Client: The target is peptidoglycan-recognition protein SA from Drosophila melanogaster.

Target sequence: GKSRQRSPANCPTIKLKRQWGGKPSLGLHYQVRPIRYVVIHHTVTGECSGLLKCAEILQNMQAYHQNELDFNDISYNFLIGNDGIVYEGTGWGLRGAHTYGYNAIGTGIAFIGNFVDKLPSDAALQAAKDLLACGVQQGELSEDYALIAGSQVISTQSPGLTLYNEIQEWPHWLSNP

Starting minibinder: VSPEAIEDFIAAIQAAAFIGGDGRDEPSRRMSPEAKRLFASYKEQRKTKGRSLDLDAFVASLQ

Here is the predicted structure of the unmutated complex.
């Protein structure tokens, strides 16, 4: 049956920071909309399904980023659980700390897990696609945004070879950023 | 400040963000002595200039 949603049409449900027990950002640094880059990462943690398990991973990650790396917040704008739930990190319109050179101009989206040797679930992949379409519809992302992987622009294996190969087939993929 | 120290500092912080989900390893243990001084300077400047000084802006100021 049809449910009442406060989200725009075709946008995935996003678990807000307070819903997964995240602490507030220690400082806000706004971006200029619309954003022209999306940078895909993986977290290199265990996978999670369900709010309880994912919240545990997210809370630990945020604490590490804030306390040990001196970031204002969890480094990614959004994170995606293997159950297909999107979790708000820094959210739309705020600088993350996910990709040197792209934090001011890119939205960082991380799949929760290690995707060197396997893909995220179909639900997680679809949630990412839905989130990007929603971002364009809402004016957060430009209609011609470039989709890139972290490994193209910084010294990292993120988002992992298997996931990297998958996202090369997605619309907006930019092979030489 | 040498370009090598800047690159080492960036790589160490970015690697820690992707690998360091356990919260145990300090990023500075993976850095050259010069990169460690950069990390300390980064943290100190955020205290004095405010938390709007992000990693990208700090690195830009070294050039």
């Amino acid at each position: 049956g049809k449910s009442r949603q406060r989200s725009p049409a075709n946008c995935p449900t996003i678990k807000l920071k307070r819903q997964w027990g995240g602490k507030p950002s220690l400082g806000l640094h706004y971006q200029v909309r619309p954003i022209r880059y999306v940078v895909i990462h993986h977290t290199v943690t265990g996978e999670c399904s369900g709010l309880l398990k994912c919240a545990e991973i997210l809370q630990n990650m945020q604490a590490y980023h804030q306390n040990e790396l001196d970031f204002n917040d969890i480094s990614y704008n959004f994170l995606i659980g293997n159950d297909g739930i999107v979790y708000e990190g820094t959210g739309w319109g705020l600088r993350g700390a996910h990709t040197y050179g792209y934090n001011a101009i890119g939205t960082g989206i991380a799949f929760i897990g290690n995707f060197v040797d396997k893909l995220p679930s179909d639900a997680a992949l679809q949630a990412a696609k839905d989130l990007l379409a929603c971002g364009v519809q809402q004016g957060e992302l430009s209609e011609d945004y470039a989709l890139i992987a972290g490994s193209q622009v910084i010294s990292t294996q993120s988002p992992g070879l298997t996931l990297y190969n998958e996202i090369q087939e997605w619309p907006h993929w930019l092979s030489n950023p | 400040v040498s370009p090598e120290a800047i690159e080492d500092f960036i790589a160490a912080i970015q690697a820690a963000a992707f690998i360091g989900g356990d919260g145990r390893d300090e990023p500075s243990r993976r850095m050259s002595p010069e990169a460690k001084r950069l990390f300390a300077s980064y943290k100190e400047q955020r205290k004095t200039k405010g938390r709007s000084l992000d990693l990208d802006a700090f690195v830009a100021s070294l050039q």

Consultant: All structures here, and all verdicts on whether binding rises, falls or holds, are computed rather than measured.

Client: What does S28L/Y42W/D56E do to the starting binder?

Consultant: It brings a large predicted gain and becomes the template, the design on which further substitutions are made. In a binder loop, Leu28 rests against target Leu69, where serine had no stable contact. In helix 2, Tyr42 only grazed the target, whereas Trp42 hydrogen-bonds to the backbone of target Leu69 and lies against Asp70. In helix 3, Glu56 keeps the aspartate's contacts with target Tyr100, Gly101 and Asn103. Better coverage of hydrophobic Leu69 may help, but this design cannot apportion credit among the three substitutions.

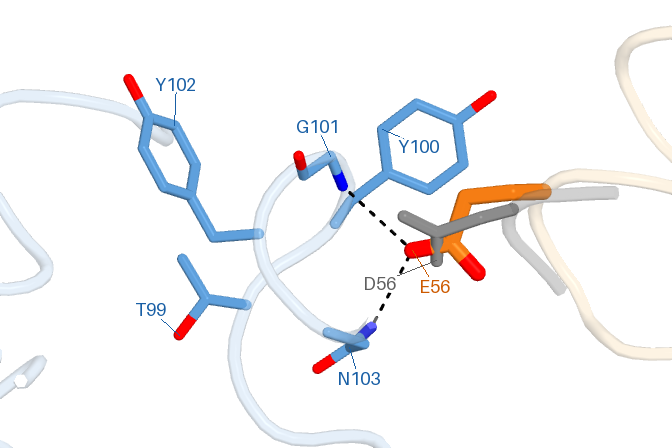
D56E, with the old side chain in gray, the new one in orange, and target residues including Tyr100, Gly101 and Asn103 in blue. Each close-up shows one of several predicted models, with close polar atoms joined by dashes; the text goes by what most predictions agree on, which may be fewer bonds.

Client: What about I19H, in helix 1?

Consultant: This design is predicted to bind better, so His19 joins the template. Isoleucine only brushed target Thr43, while histidine settles against target Val44. That contact is the visible local difference, though it need not be the cause.

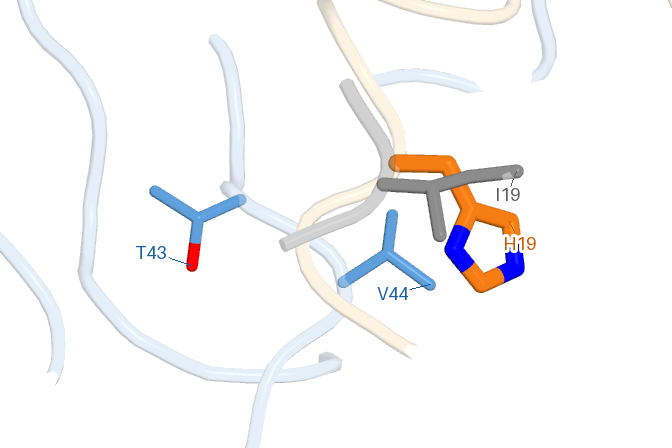
I19H beside target Thr43 and Val44.

Client: And F18E, next door?

Consultant: A slight predicted gain, and it is carried forward. Phenylalanine lay against target His41, His98, Ile154 and Thr156. Glutamate instead hydrogen-bonds to Thr156, and its backbone pairs with that of target Val44. A side chain less bulky than the ring may let the main chain sit more comfortably.

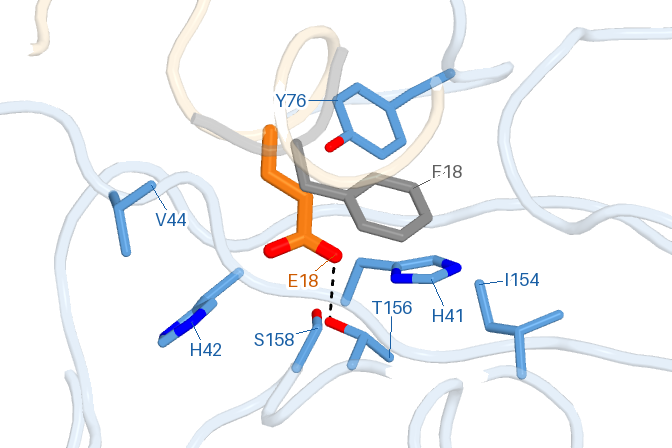
F18E among target residues including His41, Val44, Ile154 and Thr156.

Client: How does H19L fare on that template?

Consultant: It is predicted to be tolerated, with no gain, so His19 stays. Leucine leans on target Val44 as histidine does, which suggests that the imidazole ring supplies nothing essential.

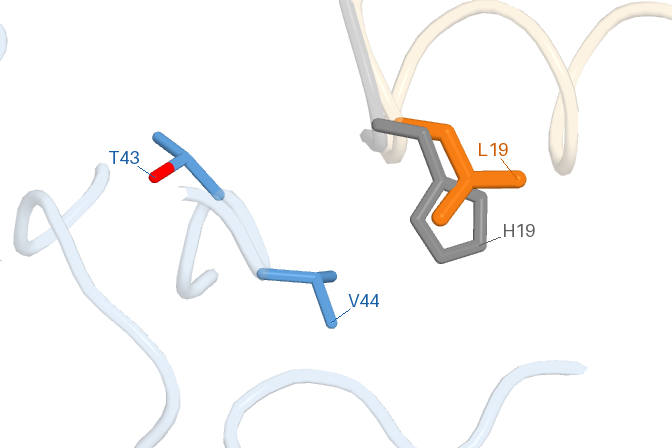
H19L with target Thr43 and Val44.

Client: And H19E, putting a charge there?

Consultant: Predicted binding is about the same, and the template is unchanged. Glutamate gives up the contact with target Val44 and only skims Thr43 and Thr45. Packing against Val44 therefore seems dispensable here, and the contacts leave histidine's earlier advantage over isoleucine unexplained.

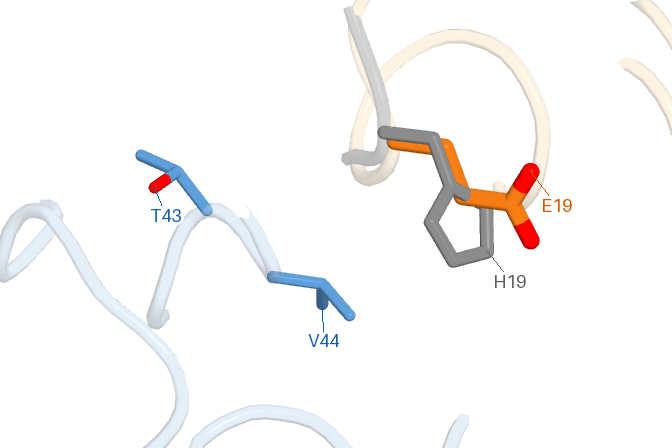
H19E near target Thr43 and Val44.

Client: What happens with R46S, in helix 2?

Consultant: There is no clear predicted change, so Arg46 remains. Arginine lies along target Asp70 and hydrogen-bonds to its backbone and to target Asn72. The much shorter serine still hydrogen-bonds to Asp70, which may be enough for this polar loop.

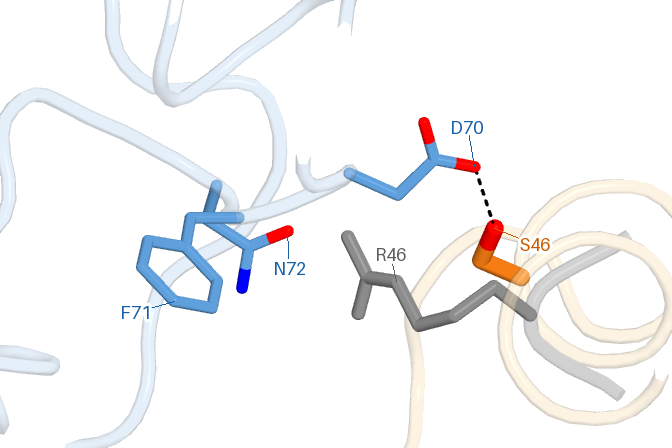
R46S facing target Asp70, Phe71 and Asn72.

Client: What does D22N do?

Consultant: It is predicted to be neutral and is not adopted. Aspartate in this binder loop is only loosely near target Val44, Thr45 and Gly46, and asparagine is similarly peripheral. The negative charge appears to matter little.

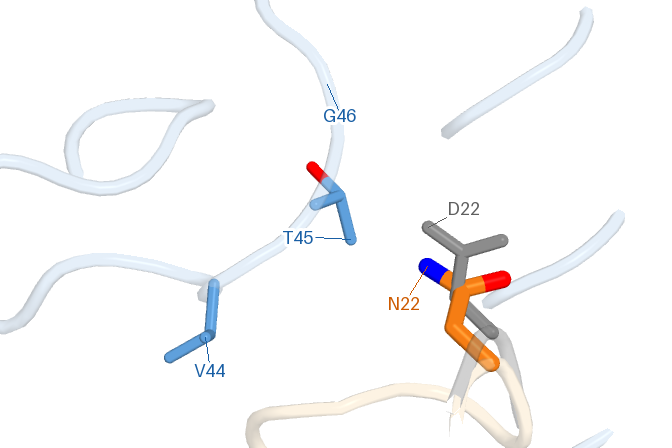
D22N alongside target Val44, Thr45 and Gly46.

Client: How about A16G/D22Q/V59A?

Consultant: That combination is predicted to bind worse, and the template stands. In helix 1, Ala16 fits against target Tyr64 and Leu69, which glycine hardly reaches. Binder Gln22 has no lasting contact, while Ala59 in helix 3 still meets target Tyr100, as valine did. Glycine removes a packing methyl group and tends to destabilize helices, making it a plausible cause, but its effect is not isolated.

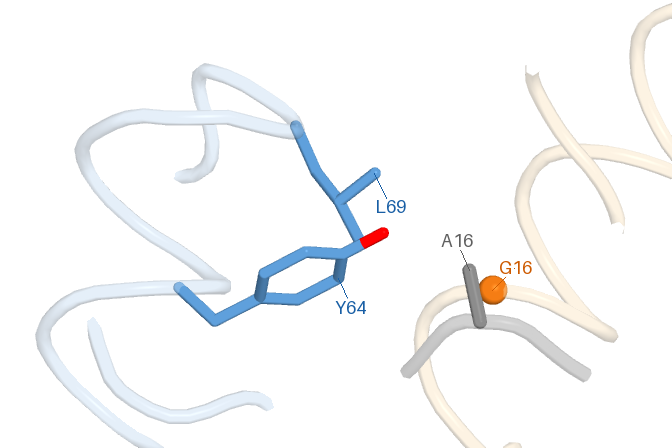
A16G opposite target Tyr64 and Leu69.

Client: And V59S alone?

Consultant: The substitution is predicted to be tolerated, though Val59 is retained. Serine stays against target Tyr100 and adds a hydrogen bond to it. A small side chain seems acceptable here, which makes Ala59 a less likely source of the previous loss.

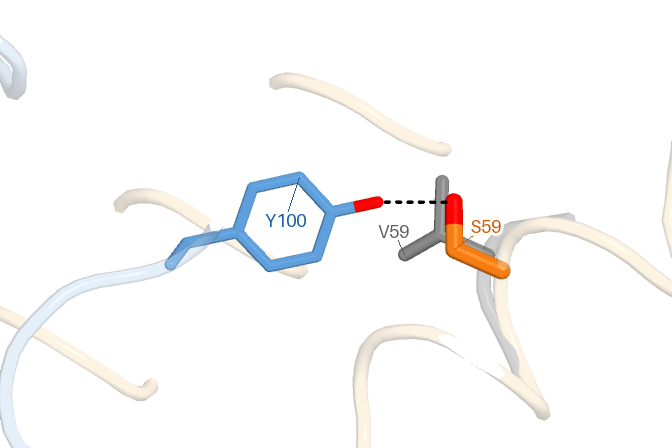
V59S next to target Tyr100.

Client: What of R51V, in the loop before helix 3?

Consultant: Predicted binding holds level, and the template keeps Arg51. Valine forfeits the salt bridge to target Asp70 but preserves the packing against target Leu26 and the backbone hydrogen bond to Asn72. It also touches target Gly27 and bonds through its backbone to His29, perhaps offsetting the missing charge pair.

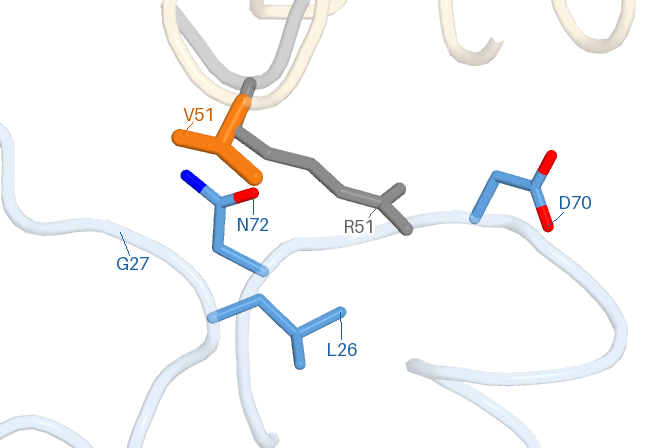
R51V with target Leu26, Gly27, Asp70 and Asn72.

Client: How does G21M compare?

Consultant: It gives neither a predicted gain nor a loss, so Gly21 stays. This loop glycine scarcely meets target Tyr64, while methionine reaches target Asn60, Met61 and Tyr64. Meanwhile, binder Ile13, Ala16 and Ala17 lose packing against that same target helix, so the new contacts may merely replace old ones.

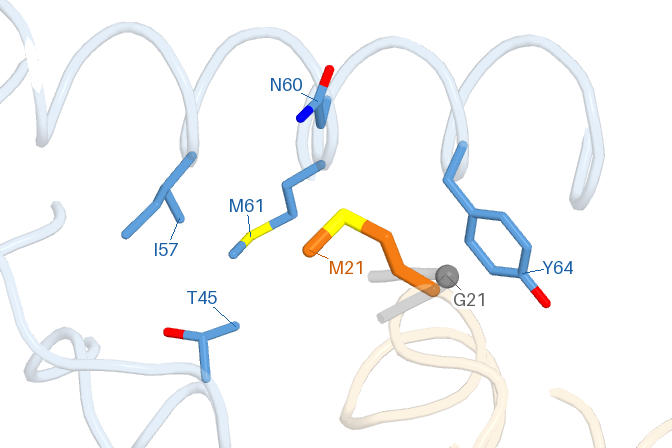
G21M near target residues including Asn60, Met61 and Tyr64.

Client: And K43R, in helix 2?

Consultant: The design is predicted to bind about as well as the template, which is kept. Lysine hydrogen-bonds to the backbone of target Glu68. Arginine bonds to the backbone of target Asn67, lies against Glu68 and Asp70, and forms a salt bridge with Asp70. Such pairs compete with water at a protein surface, which may limit their value.

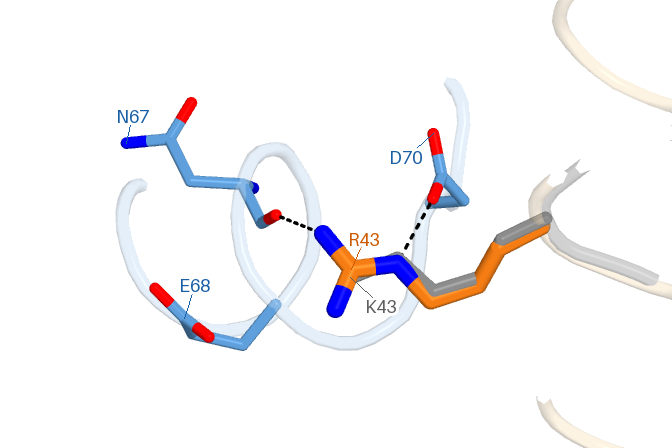
K43R beside target Asn67, Glu68 and Asp70.

Client: What follows from A40E, in the same helix?

Consultant: The prediction is essentially unchanged, and Ala40 remains. Neither alanine nor glutamate makes a persistent contact with the target, consistent with a position outside the interface.

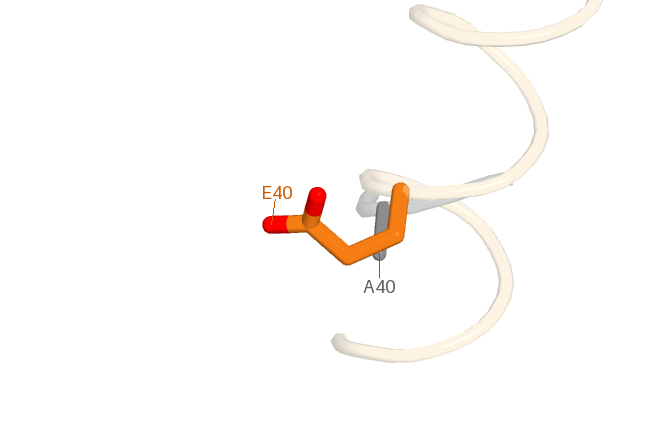
A40E, with no target residue close enough to be drawn.

Client: What about D54W, just before helix 3?

Consultant: It is predicted to be damaging and is left out. Binder Asp54 forms a salt bridge with target Arg95, whereas tryptophan only rests against that arginine. Contacts also shift farther away, with binder Ile13, Ala16 and Ala17 losing some packing. The cost may come from the lost charge pairing, the added bulk, or both.

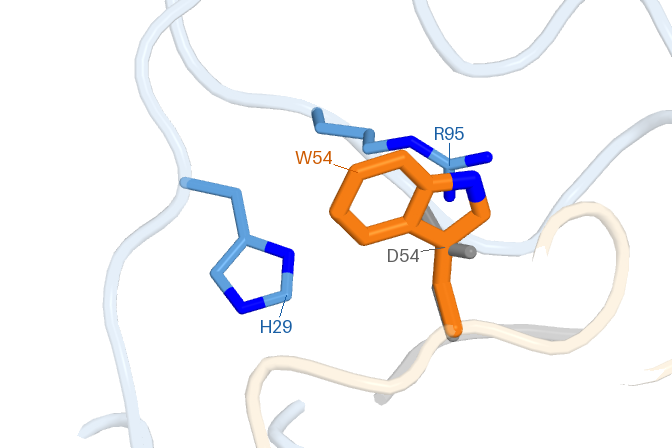
D54W with target His29 and Arg95.

Client: Back in helix 1, how does E18L do?

Consultant: It comes out even in the predictions, so Glu18 stays. Leucine loses glutamate's hydrogen bonds to target Val44 and Thr156, but nestles against target His41, Val44 and Ser158, and its backbone bonds to Tyr76. This site seems to accept either polar or nonpolar side chains of moderate size.

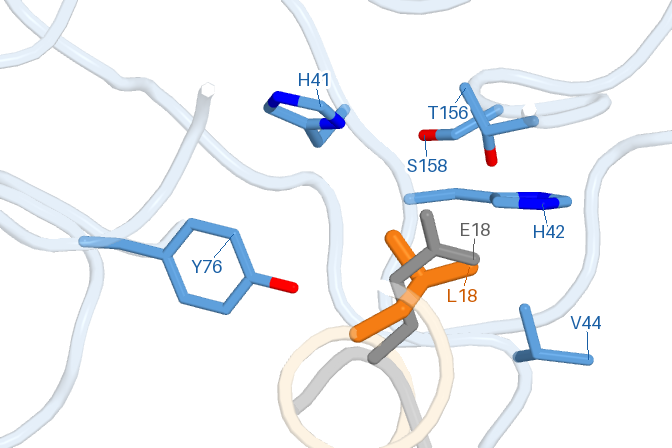
E18L among target residues including His41, Val44, Tyr76 and Ser158.

Client: And the same exchange in helix 3, E56L?

Consultant: Here there is a slight predicted loss, and Glu56 is retained. Leucine still covers target Tyr100, but its side chain cannot hydrogen-bond to target Asn103 or the Gly101 backbone. Aspartate and glutamate both make those bonds, suggesting that this target loop prefers a hydrogen-bond acceptor.

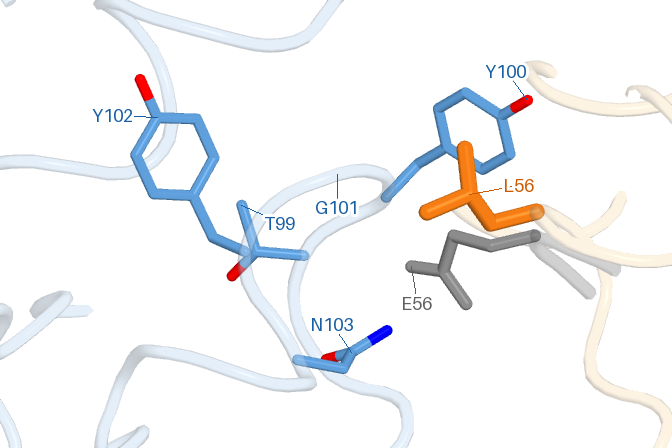
E56L beside the target loop from Thr99 to Asn103.

Client: What does W42Y, restoring the starting residue, do?

Consultant: It is predicted to be tolerated, without displacing the template. Tyrosine loses tryptophan's hydrogen bond to the target Leu69 backbone and its packing against Asp70, keeping only a glancing contact with Leu69. Those interactions thus appear optional in this template. The first design's gain may owe more to Leu28 or Glu56, though neither S28L nor D56E appears alone.

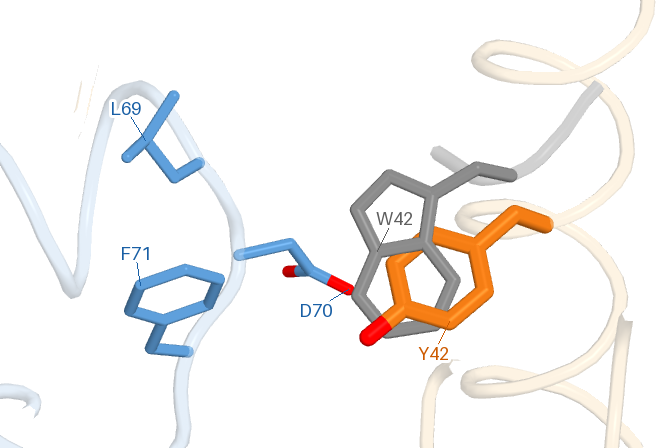
W42Y facing target Leu69, Asp70 and Phe71.

Client: And I10V, in helix 1?

Consultant: Predicted binding hardly moves, and Ile10 stays. Valine is one carbon smaller but still meets the target's Tyr100, so either branched hydrophobic residue seems sufficient.

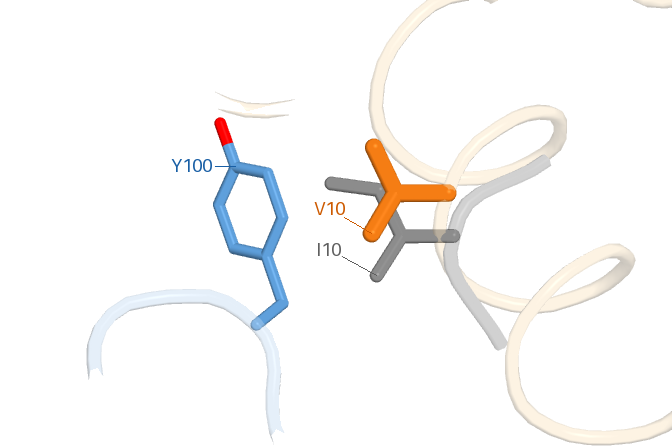
I10V next to target Tyr100.

Client: Which design ranks best overall?

Consultant: The template carrying F18E/I19H/S28L/Y42W/D56E. It is predicted to bind far better than the start, and its interface is modelled with confidence.

Its sequence: VSPEAIEDFIAAIQAAAEHGGDGRDEPLRRMSPEAKRLFASWKEQRKTKGRSLDLEAFVASLQ

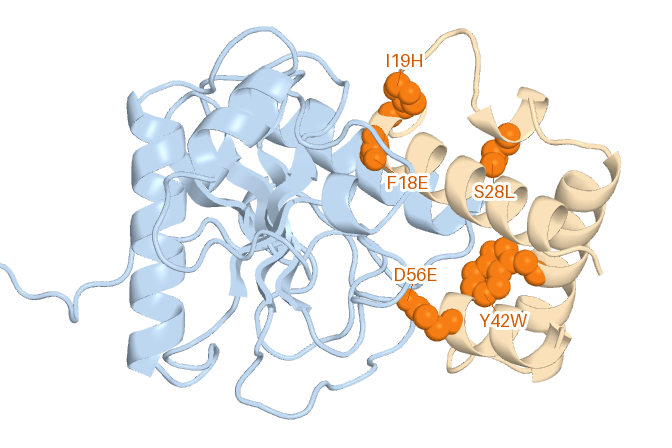
The whole final complex, with the target in pale blue, the binder in pale orange, and side chains that differ from the start as orange spheres.

Client: So what does this target want from a binder?

Consultant: The predictions favor covering two hydrophobic patches. Target Tyr64, Leu69 and Phe71 are met by binder Ile13, Ala16, Leu28 and Phe39, with binder Ala17 against neighboring target His65. Target Tyr100 is met by binder Ile10, Leu55 and Val59, with room for valine at 10 or serine at 59.

Around these patches, they favor an acidic residue at binder position 54 for target Arg95, and a hydrogen-bond acceptor such as glutamate at 56 for target Gly101 and Asn103. Near target Val44, binder position 18 takes glutamate or leucine, and 19 takes histidine, leucine or glutamate. Binder positions 42, 43, 46 and 51 line the target stretch from Glu68 to Asn72, but each tolerates the single substitution made there, and extra contacts from 21 or 43 bring no predicted gain.

The predictions argue against tryptophan at 54, the A16G/D22Q/V59A combination and isoleucine at 19, and more mildly against leucine at 56 and phenylalanine at 18.